The target is 6,7-dimethyl-8-ribityllumazine synthase from Pediococcus pentosaceus.

Target sequence: MTEYLGTFNGSKLKIAIIVARFNDLVTKRLLDGAFQTLAQNGVSKEDIDIYWVPGAFEIPRVAQKISQKGNVDGIITLGAVVRGETSHYESVCSGVTSGIAQIALEGKVPVMFGVLMTENMEQALNRAGGKAGNKGSECATGLLEMIDIEQTIDRE

Starting nanobody, numbered sequentially along the chain: QVQLVESGGGLVQAGGSLKVSCAASGRTDSIRVTAWFRQAPGKEREFVSGIEALGYIKYADSVKGRFTISRDNTKNTVSLQMDSLKPEDTAVYYCAAKATFRGKLSNQESYQYWGQGTQVTVSS

Modelled complex:
Amino acid sequence: MTEYLGTFNGSKLKIAIIVARFNDLVTKRLLDGAFQTLAQNGVSKEDIDIYWVPGAFEIPRVAQKISQKGNVDGIITLGAVVRGETSHYESVCSGVTSGIAQIALEGKVPVMFGVLMTENMEQALNRAGGKAGNKGSECATGLLEMIDIEQTIDRE
Amino acid sequence: QVQLVESGGGLVQAGGSLKVSCAASGRTDSIRVTAWFRQAPGKEREFVSGIEALGYIKYADSVKGRFTISRDNTKNTVSLQMDSLKPEDTAVYYCAAKATFRGKLSNQESYQYWGQGTQVTVSS
Repeated sequence: MTEYLGTFNGSKLKIAIIVARFNDLVTKRLLDGAFQTLAQNGVSKEDIDIYWVPGAFEIPRVAQKISQKGNVDGIITLGAVVRGETSHYESVCSGVTSGIAQIALEGKVPVMFGVLMTENMEQALNRAGGKAGNKGSECATGLLEMIDIEQTIDRE
Repeated sequence: QVQLVESGGGLVQAGGSLKVSCAASGRTDSIRVTAWFRQAPGKEREFVSGIEALGYIKYADSVKGRFTISRDNTKNTVSLQMDSLKPEDTAVYYCAAKATFRGKLSNQESYQYWGQGTQVTVSS
């Protein structure tokens, strides 16, 4: 039995962060959490590229282009979709989730899902540095772990 | 924008030694993996050895114990010391580099930058 467990060493890793501008009160906090966690684990500022997109629905297209270009070791996606009075919320959430999942599976690098999908702004803020932690920070930690385990697989 | 130039190829007698070097210029700080590939006449290009920026090294089975890859960061060069050379080692040796760690070291399609190659000929 062989057990592989990834580490969080960010040294010399190149990371792309895609962040939606819509609900930027939340998404800026997600970005700050991701950035701080990457830096704390050794990722250099010059090796992080930040891509601002209008909204969460635009994230999959940019993720696909970055993944296909092959110039990064991993991708973090950050967004916040807060339910309104119409069924628009359901359609956006479904499209974003399906698009990011497909790119993560078909692409060449791990892609972390940091798009919050909440009933209200309070829930979103609680997951962006509030009482429920920071989803952006969690994505950064998870990305580093995924990159390391994928490198281990590729070395075999 | 990385440029790679190989040097040190030549003719050597079987059992002998030769060192090929790969000098990198341009955005060399962006390089994460450098590798050697070789292509014999009529054969496909094959992986020889690779070195990651953080020190991980891999060799093809056919050259383990005979070849040694090394890196000099002050000169931006990666070298391949080839000992106990055989006629089967005759090939054009190519230096390749990539800006990420992704993919297997042996996967030539993952490499973004390539040199022009240097001829190594091993006579019997």

All structures and binding effects here are computed estimates that only experiments could confirm.

## L54R and S110R

The binder's Leu54, in CDR2, rests against target Lys12, while its Ser110, in CDR3, makes no lasting contact. If the starting design acquires L54R and S110R, which way does predicted binding move? Upward, and this variant becomes the running best.

Arg54 hydrogen-bonds to the target's Gln151 and the backbone of Asn9 and Ser11, while Arg110 leans on target Lys108. Arginine's reach and hydrogen-bond donors plausibly suit that exposed backbone, though either swap could be responsible.

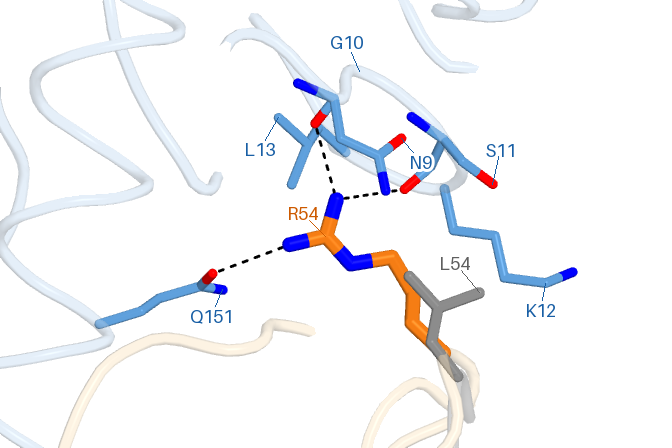
L54R beside target Asn9, Ser11, Lys12 and Gln151, with the old side chain gray, the new one orange and target residues blue. In every panel, a dashed line is a polar contact in that particular model; some don't hold up in repeat predictions, and the text doesn't count them.

## Y56M and G103Y

Binder Tyr56 lies against target Arg155, and binder Gly103 makes a backbone hydrogen bond to target Asp154. Is the Y56M and G103Y variant a predicted improvement or regression? A large regression.

No reliable binding geometry emerges. Losing the ring beside Arg155 or crowding the glycine's spot might explain it.

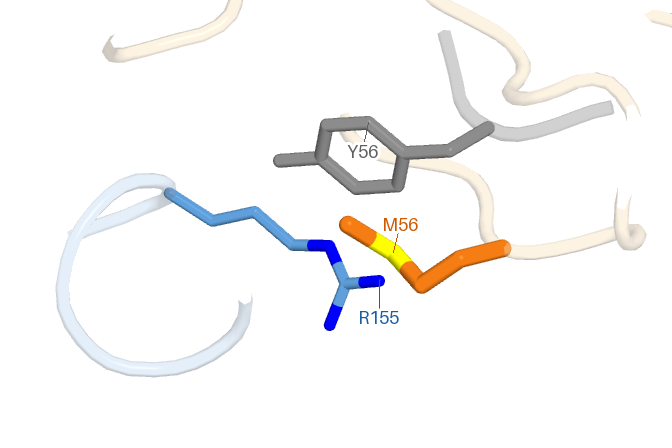
Y56M with target Arg155.

## R54Y and R110K

Binder Arg54 bonds to the target's Asn9 and Ser11, and binder Arg110 touches target Lys108. Would R54Y with R110K make modelled binding worse or better? Much worse.

The binder's placement becomes uncertain, so contacts offer no explanation. Both arginines are gone, and either could matter.

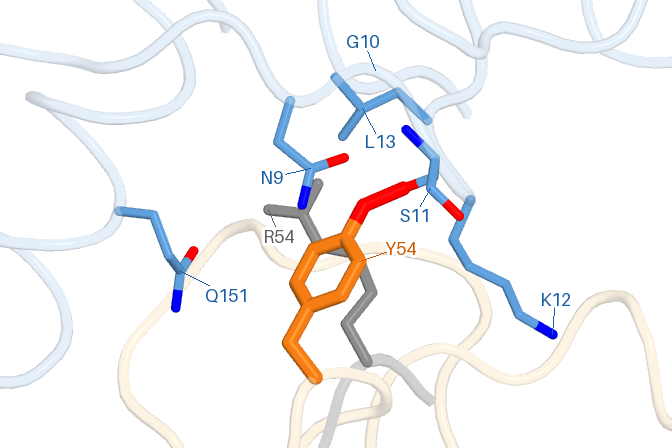
R54Y beside target Asn9, Ser11, Lys12 and Gln151.

## E52N and A53L

In CDR2, Glu52 forms a salt bridge with target Arg155, and Ala53 sits against target Lys12. Where do E52N and A53L send predicted binding? Sharply downward.

Again there is no trustworthy pose. Asparagine gives up the negative charge, and leucine may be too bulky.

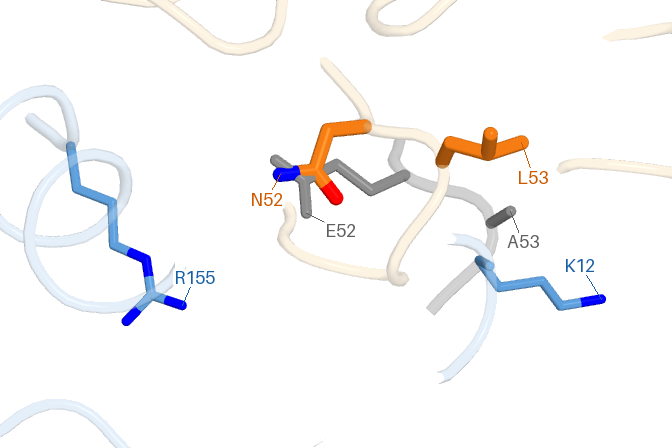
E52N and A53L with target Lys12 and Arg155.

## A99V and R102Y

In CDR3, Ala99 bonds through its backbone to target Lys14. Binder Arg102 touches the target's Asp73 and Val109, bonds to Lys108's backbone and pairs with Glu150. Is A99V with R102Y a computed improvement or regression? An improvement, and both swaps carry forward.

Val99 and Tyr102 keep the bonds to the backbone or through it, and the ring lies against target Lys108 and Val109. The salt bridge is evidently dispensable. Removing positive charge near Lys108 may help, as may valine's extra bulk.

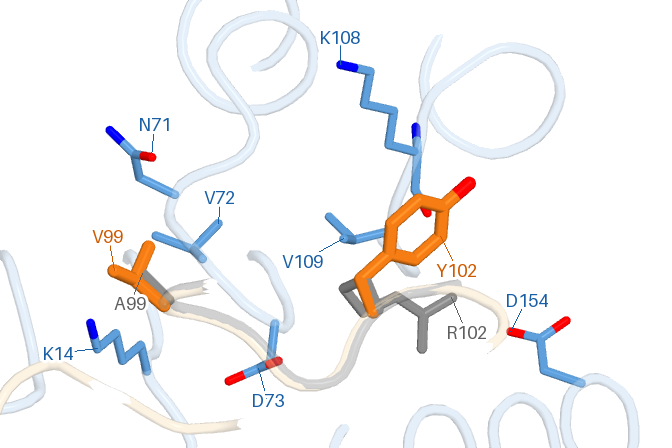
A99V and R102Y with target Lys14, Asp73, Lys108 and Val109.

## R54P and Y56W

Binder Arg54 holds the target's Asn9–Ser11 loop, and binder Tyr56 meets target Arg155. Would R54P with Y56W be expected to bind worse or better? Far worse.

The complex cannot be modelled with confidence. Proline offers no hydrogen-bond donors and may distort CDR2, while tryptophan needs more room.

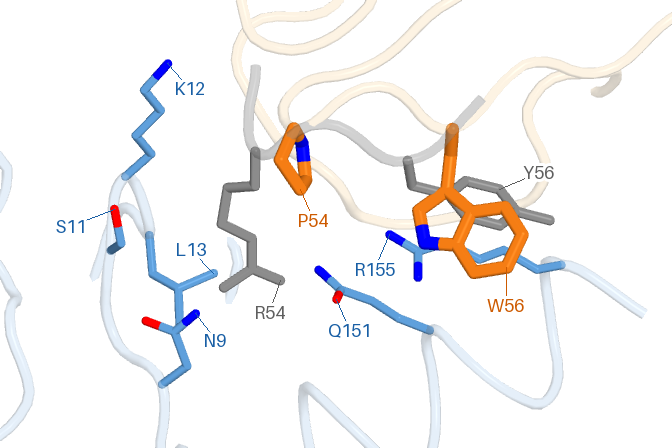
R54P and Y56W near target Asn9, Ser11, Gln151 and Arg155.

## S30W and Y56P

Ser30, in CDR1, makes a backbone bond to target Lys14, and binder Tyr56 contacts target Arg155. With S30W and Y56P, which way does predicted binding go? Steeply down.

Both contacts survive, although binder Arg32 stops packing against target Lys14. That hardly explains such a drop; backbone strain from proline is one possibility.

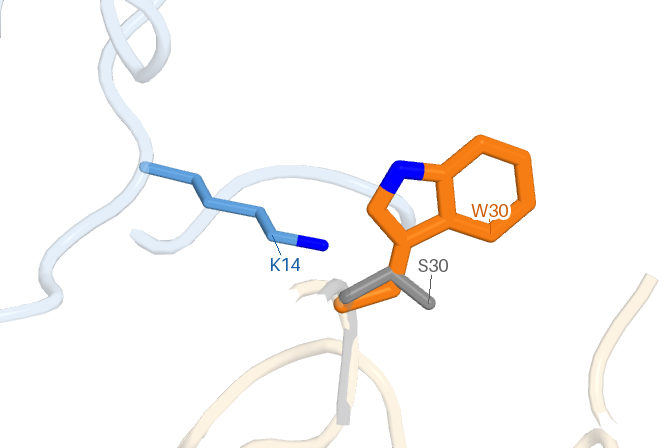
S30W with target Lys14.

## E52D

Binder Glu52 pairs with target Arg155. Is E52D a predicted improvement or regression? Neither; it performs on par, and the running best stays.

The shorter Asp52 keeps the salt bridge, though binder Arg54 loses its bond to target Gln151 and its packing on Ser11. Charge seems to matter more here than length.

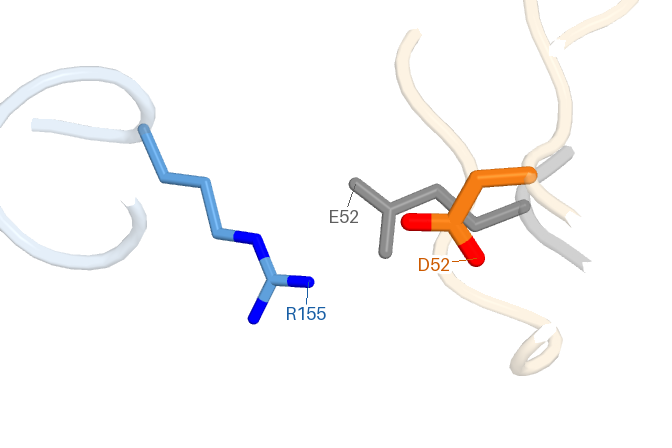
E52D with target Arg155.

## Y102S

Binder Tyr102 lies against the target's Lys108 and Val109 and bonds to Lys108's backbone. Would Y102S make computed binding worse or better? Better, giving a new running best.

Ser102 keeps the hydrogen bond and sheds the packing. The ring appears unnecessary, and a small polar side chain may fit more comfortably.

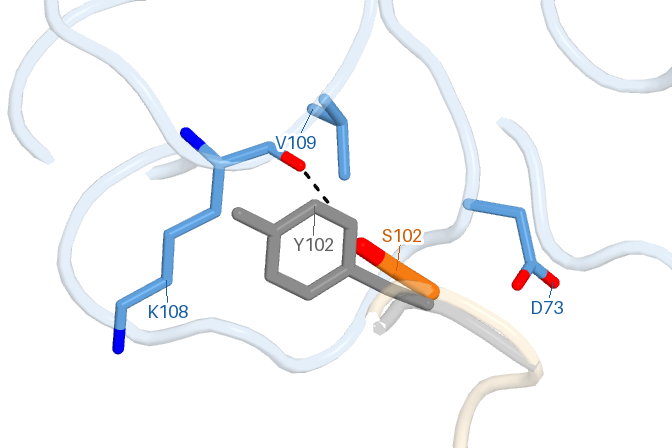
Y102S with target Asp73, Lys108 and Val109.

## R54Y and S102R

Binder Arg54 bonds to the target's Asn9, Ser11 and Gln151, and binder Ser102 to the backbone of target Lys108. Where does modelled binding head with R54Y and S102R? Far downward.

Tyr54 bonds to target Ser11 and Lys12 but misses Asn9 and Gln151. Arg102 regains its salt bridge with target Glu150, while binder Ser30 lets go of target Lys14. Since an earlier running best carried Arg102, Tyr54 is the likelier culprit, though both may contribute.

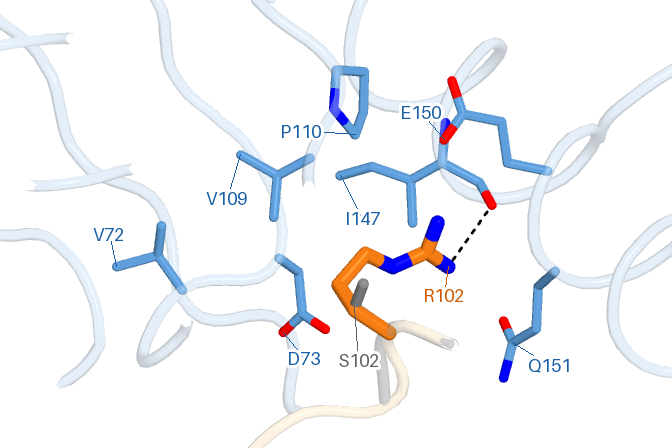
S102R with target Asp73, Val109, Ile147 and Glu150.

## R54G and G103F

Binder Arg54 grips the target's Asn9–Ser11 loop, while binder Gly103 now only grazes target Asp154. Is R54G with G103F an expected improvement or regression? A major regression.

Gly54 has no lasting contact. Phe103 reaches target Lys108 and Asp154, and binder Ser102 switches its bond from Lys108 to target Asp73. The added packing probably cannot replace arginine's hydrogen bonds, and may itself disturb CDR3.

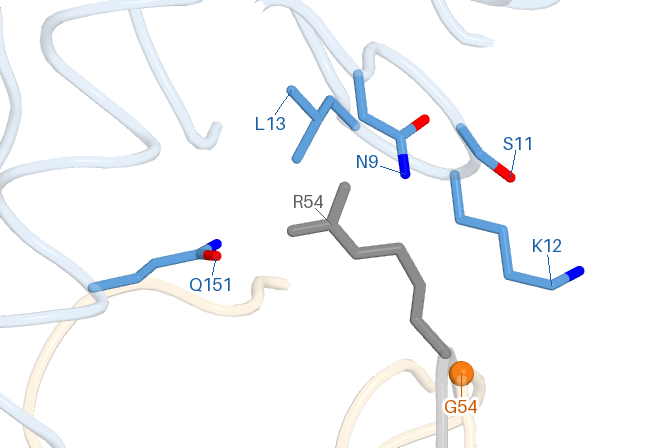
R54G beside target Asn9, Ser11, Lys12 and Gln151.

## R54Q and G103N

From the same contacts, binder Arg54 at the target's loop and Gly103 near target Asp154, would R54Q with G103N make predicted binding worse or better? Considerably worse.

Gln54 retains only a bond to target Ser11's backbone. Asn103 bonds to target Lys108 and Asp154, while binder Ser102 loses its hold on Lys108. Glutamine may be too short to stand in for arginine, though the glycine swap could also hurt.

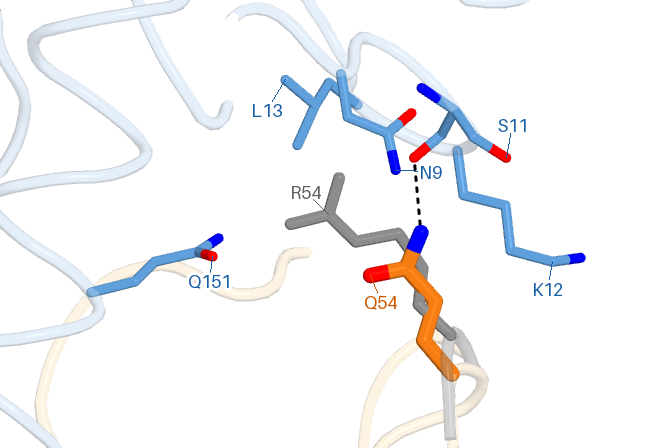
R54Q beside target Asn9, Ser11, Lys12 and Gln151.

## E52D and F101L

Binder Glu52 pairs with target Arg155. Phe101, in CDR3, sits against the target's Lys12, Leu13 and Asp73, with a backbone bond to Asp73. Which way do E52D and F101L move computed binding? Upward, and both join the running best.

Asp52 preserves the salt bridge. Leu101 still touches Lys12 and Leu13, keeps the Asp73 bond and adds a backbone bond to target Gln151. Binder Ser102 shifts from target Lys108 to Asp73. As E52D alone was neutral earlier, the smaller leucine probably helps, perhaps by letting the loop settle closer.

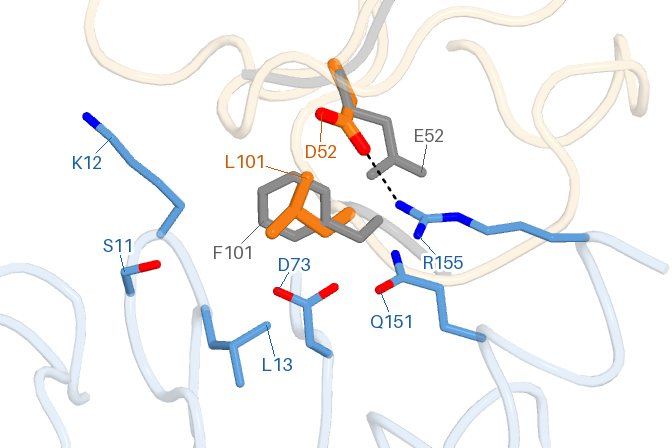
E52D and F101L with target Lys12, Leu13, Asp73, Gln151 and Arg155.

## R54T

Binder Arg54 now touches target Asn9 and bonds to the backbone there, as well as to Ser11. Is R54T a predicted improvement or regression? A regression.

Thr54 merely brushes target Arg155, and binder Leu101 loses its bond to target Gln151. This single swap shows that Arg54 matters, probably because it reaches backbone that threonine cannot.

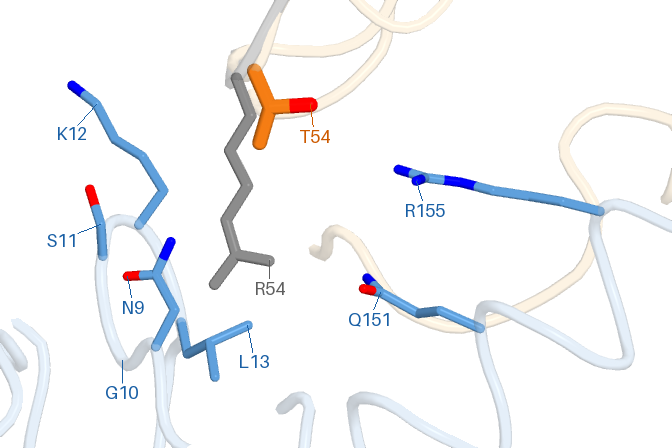
R54T with target Asn9, Ser11, Gln151 and Arg155.

## R32S and Q112P

Arg32, in CDR1, forms a salt bridge with target Asp47, bonds to Lys12's backbone and lies against Lys12 and Lys14. Binder Gln112 skims target Gly70 and Asn71. Would R32S with Q112P be expected to bind worse or better? Worse.

Ser32 only bonds to target Lys14, Pro112 makes no lasting contact, and binder Ser102 loses contacts with target Asp73. The missing salt bridge is a plausible cause, though proline may also reshape CDR3.

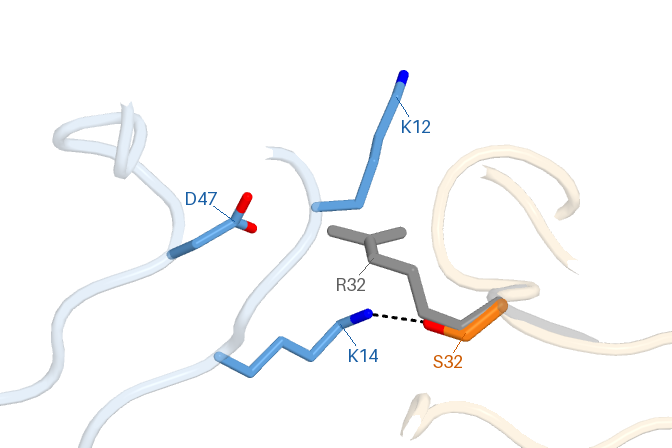
R32S with target Lys12, Lys14 and Asp47.

## T100L and K104Y

In CDR3, Thr100 nestles against the target's Asn71, Val72 and Asp73, and Lys104 against target Asp154. Where do T100L and K104Y take predicted binding? A long way down.

Leu100 trades Asp73 for target Lys14, which loses contacts with binder Ser30 and Arg32. Tyr104 still touches Asp154 but carries no positive charge. Crowding at Lys14 or the lost attraction could be responsible.

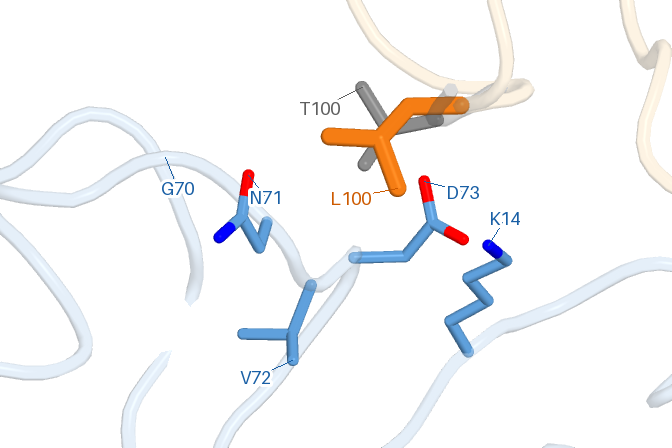
T100L with target Lys14, Asn71, Val72 and Asp73.

## What this target wants

The best design overall is the E52D and F101L variant, which differs from the start by E52D, L54R, A99V, F101L, R102S and S110R. It has a confidently modelled interface and is predicted to bind far better than the starting nanobody.

Final sequence: QVQLVESGGGLVQAGGSLKVSCAASGRTDSIRVTAWFRQAPGKEREFVSGIDARGYIKYADSVKGRFTISRDNTKNTVSLQMDSLKPEDTAVYYCAAKVTLSGKLSNQERYQYWGQGTQVTVSS

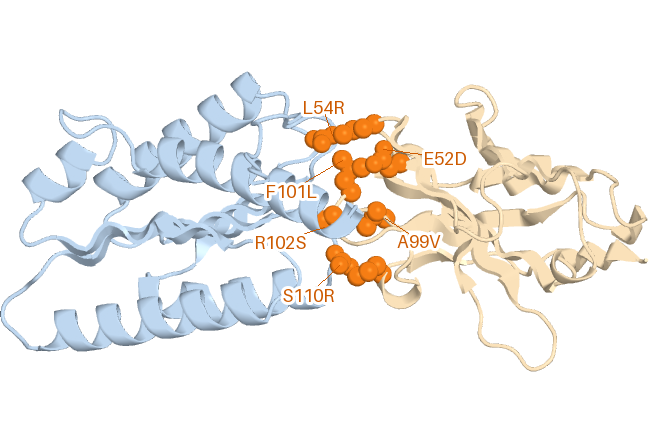
The final complex, with the target pale blue, the binder pale orange and side chains that differ from the start as orange spheres.

In CDR2, the predictions favor arginine at 54, bonding to the target's Asn9–Ser11 backbone, and either acidic residue at 52, facing target Arg155. In CDR3, they favor modest side chains: Val99 and Thr100 beside target Asn71, hydrophobic Leu101 against target Lys12 and Leu13, and small, polar Ser102 at target Asp73.

They also lean toward keeping the binder's Arg32 opposite target Asp47, Tyr56 on Arg155, Lys104 by Asp154 and Arg110 on Lys108, along with small residues at binder positions 30, 53 and 103. These were changed only in pairs, so their individual roles are less certain. What the predictions disfavor is replacing Arg54 and, more tentatively, putting proline into the binding loops or adding bulk at those small positions and at 100.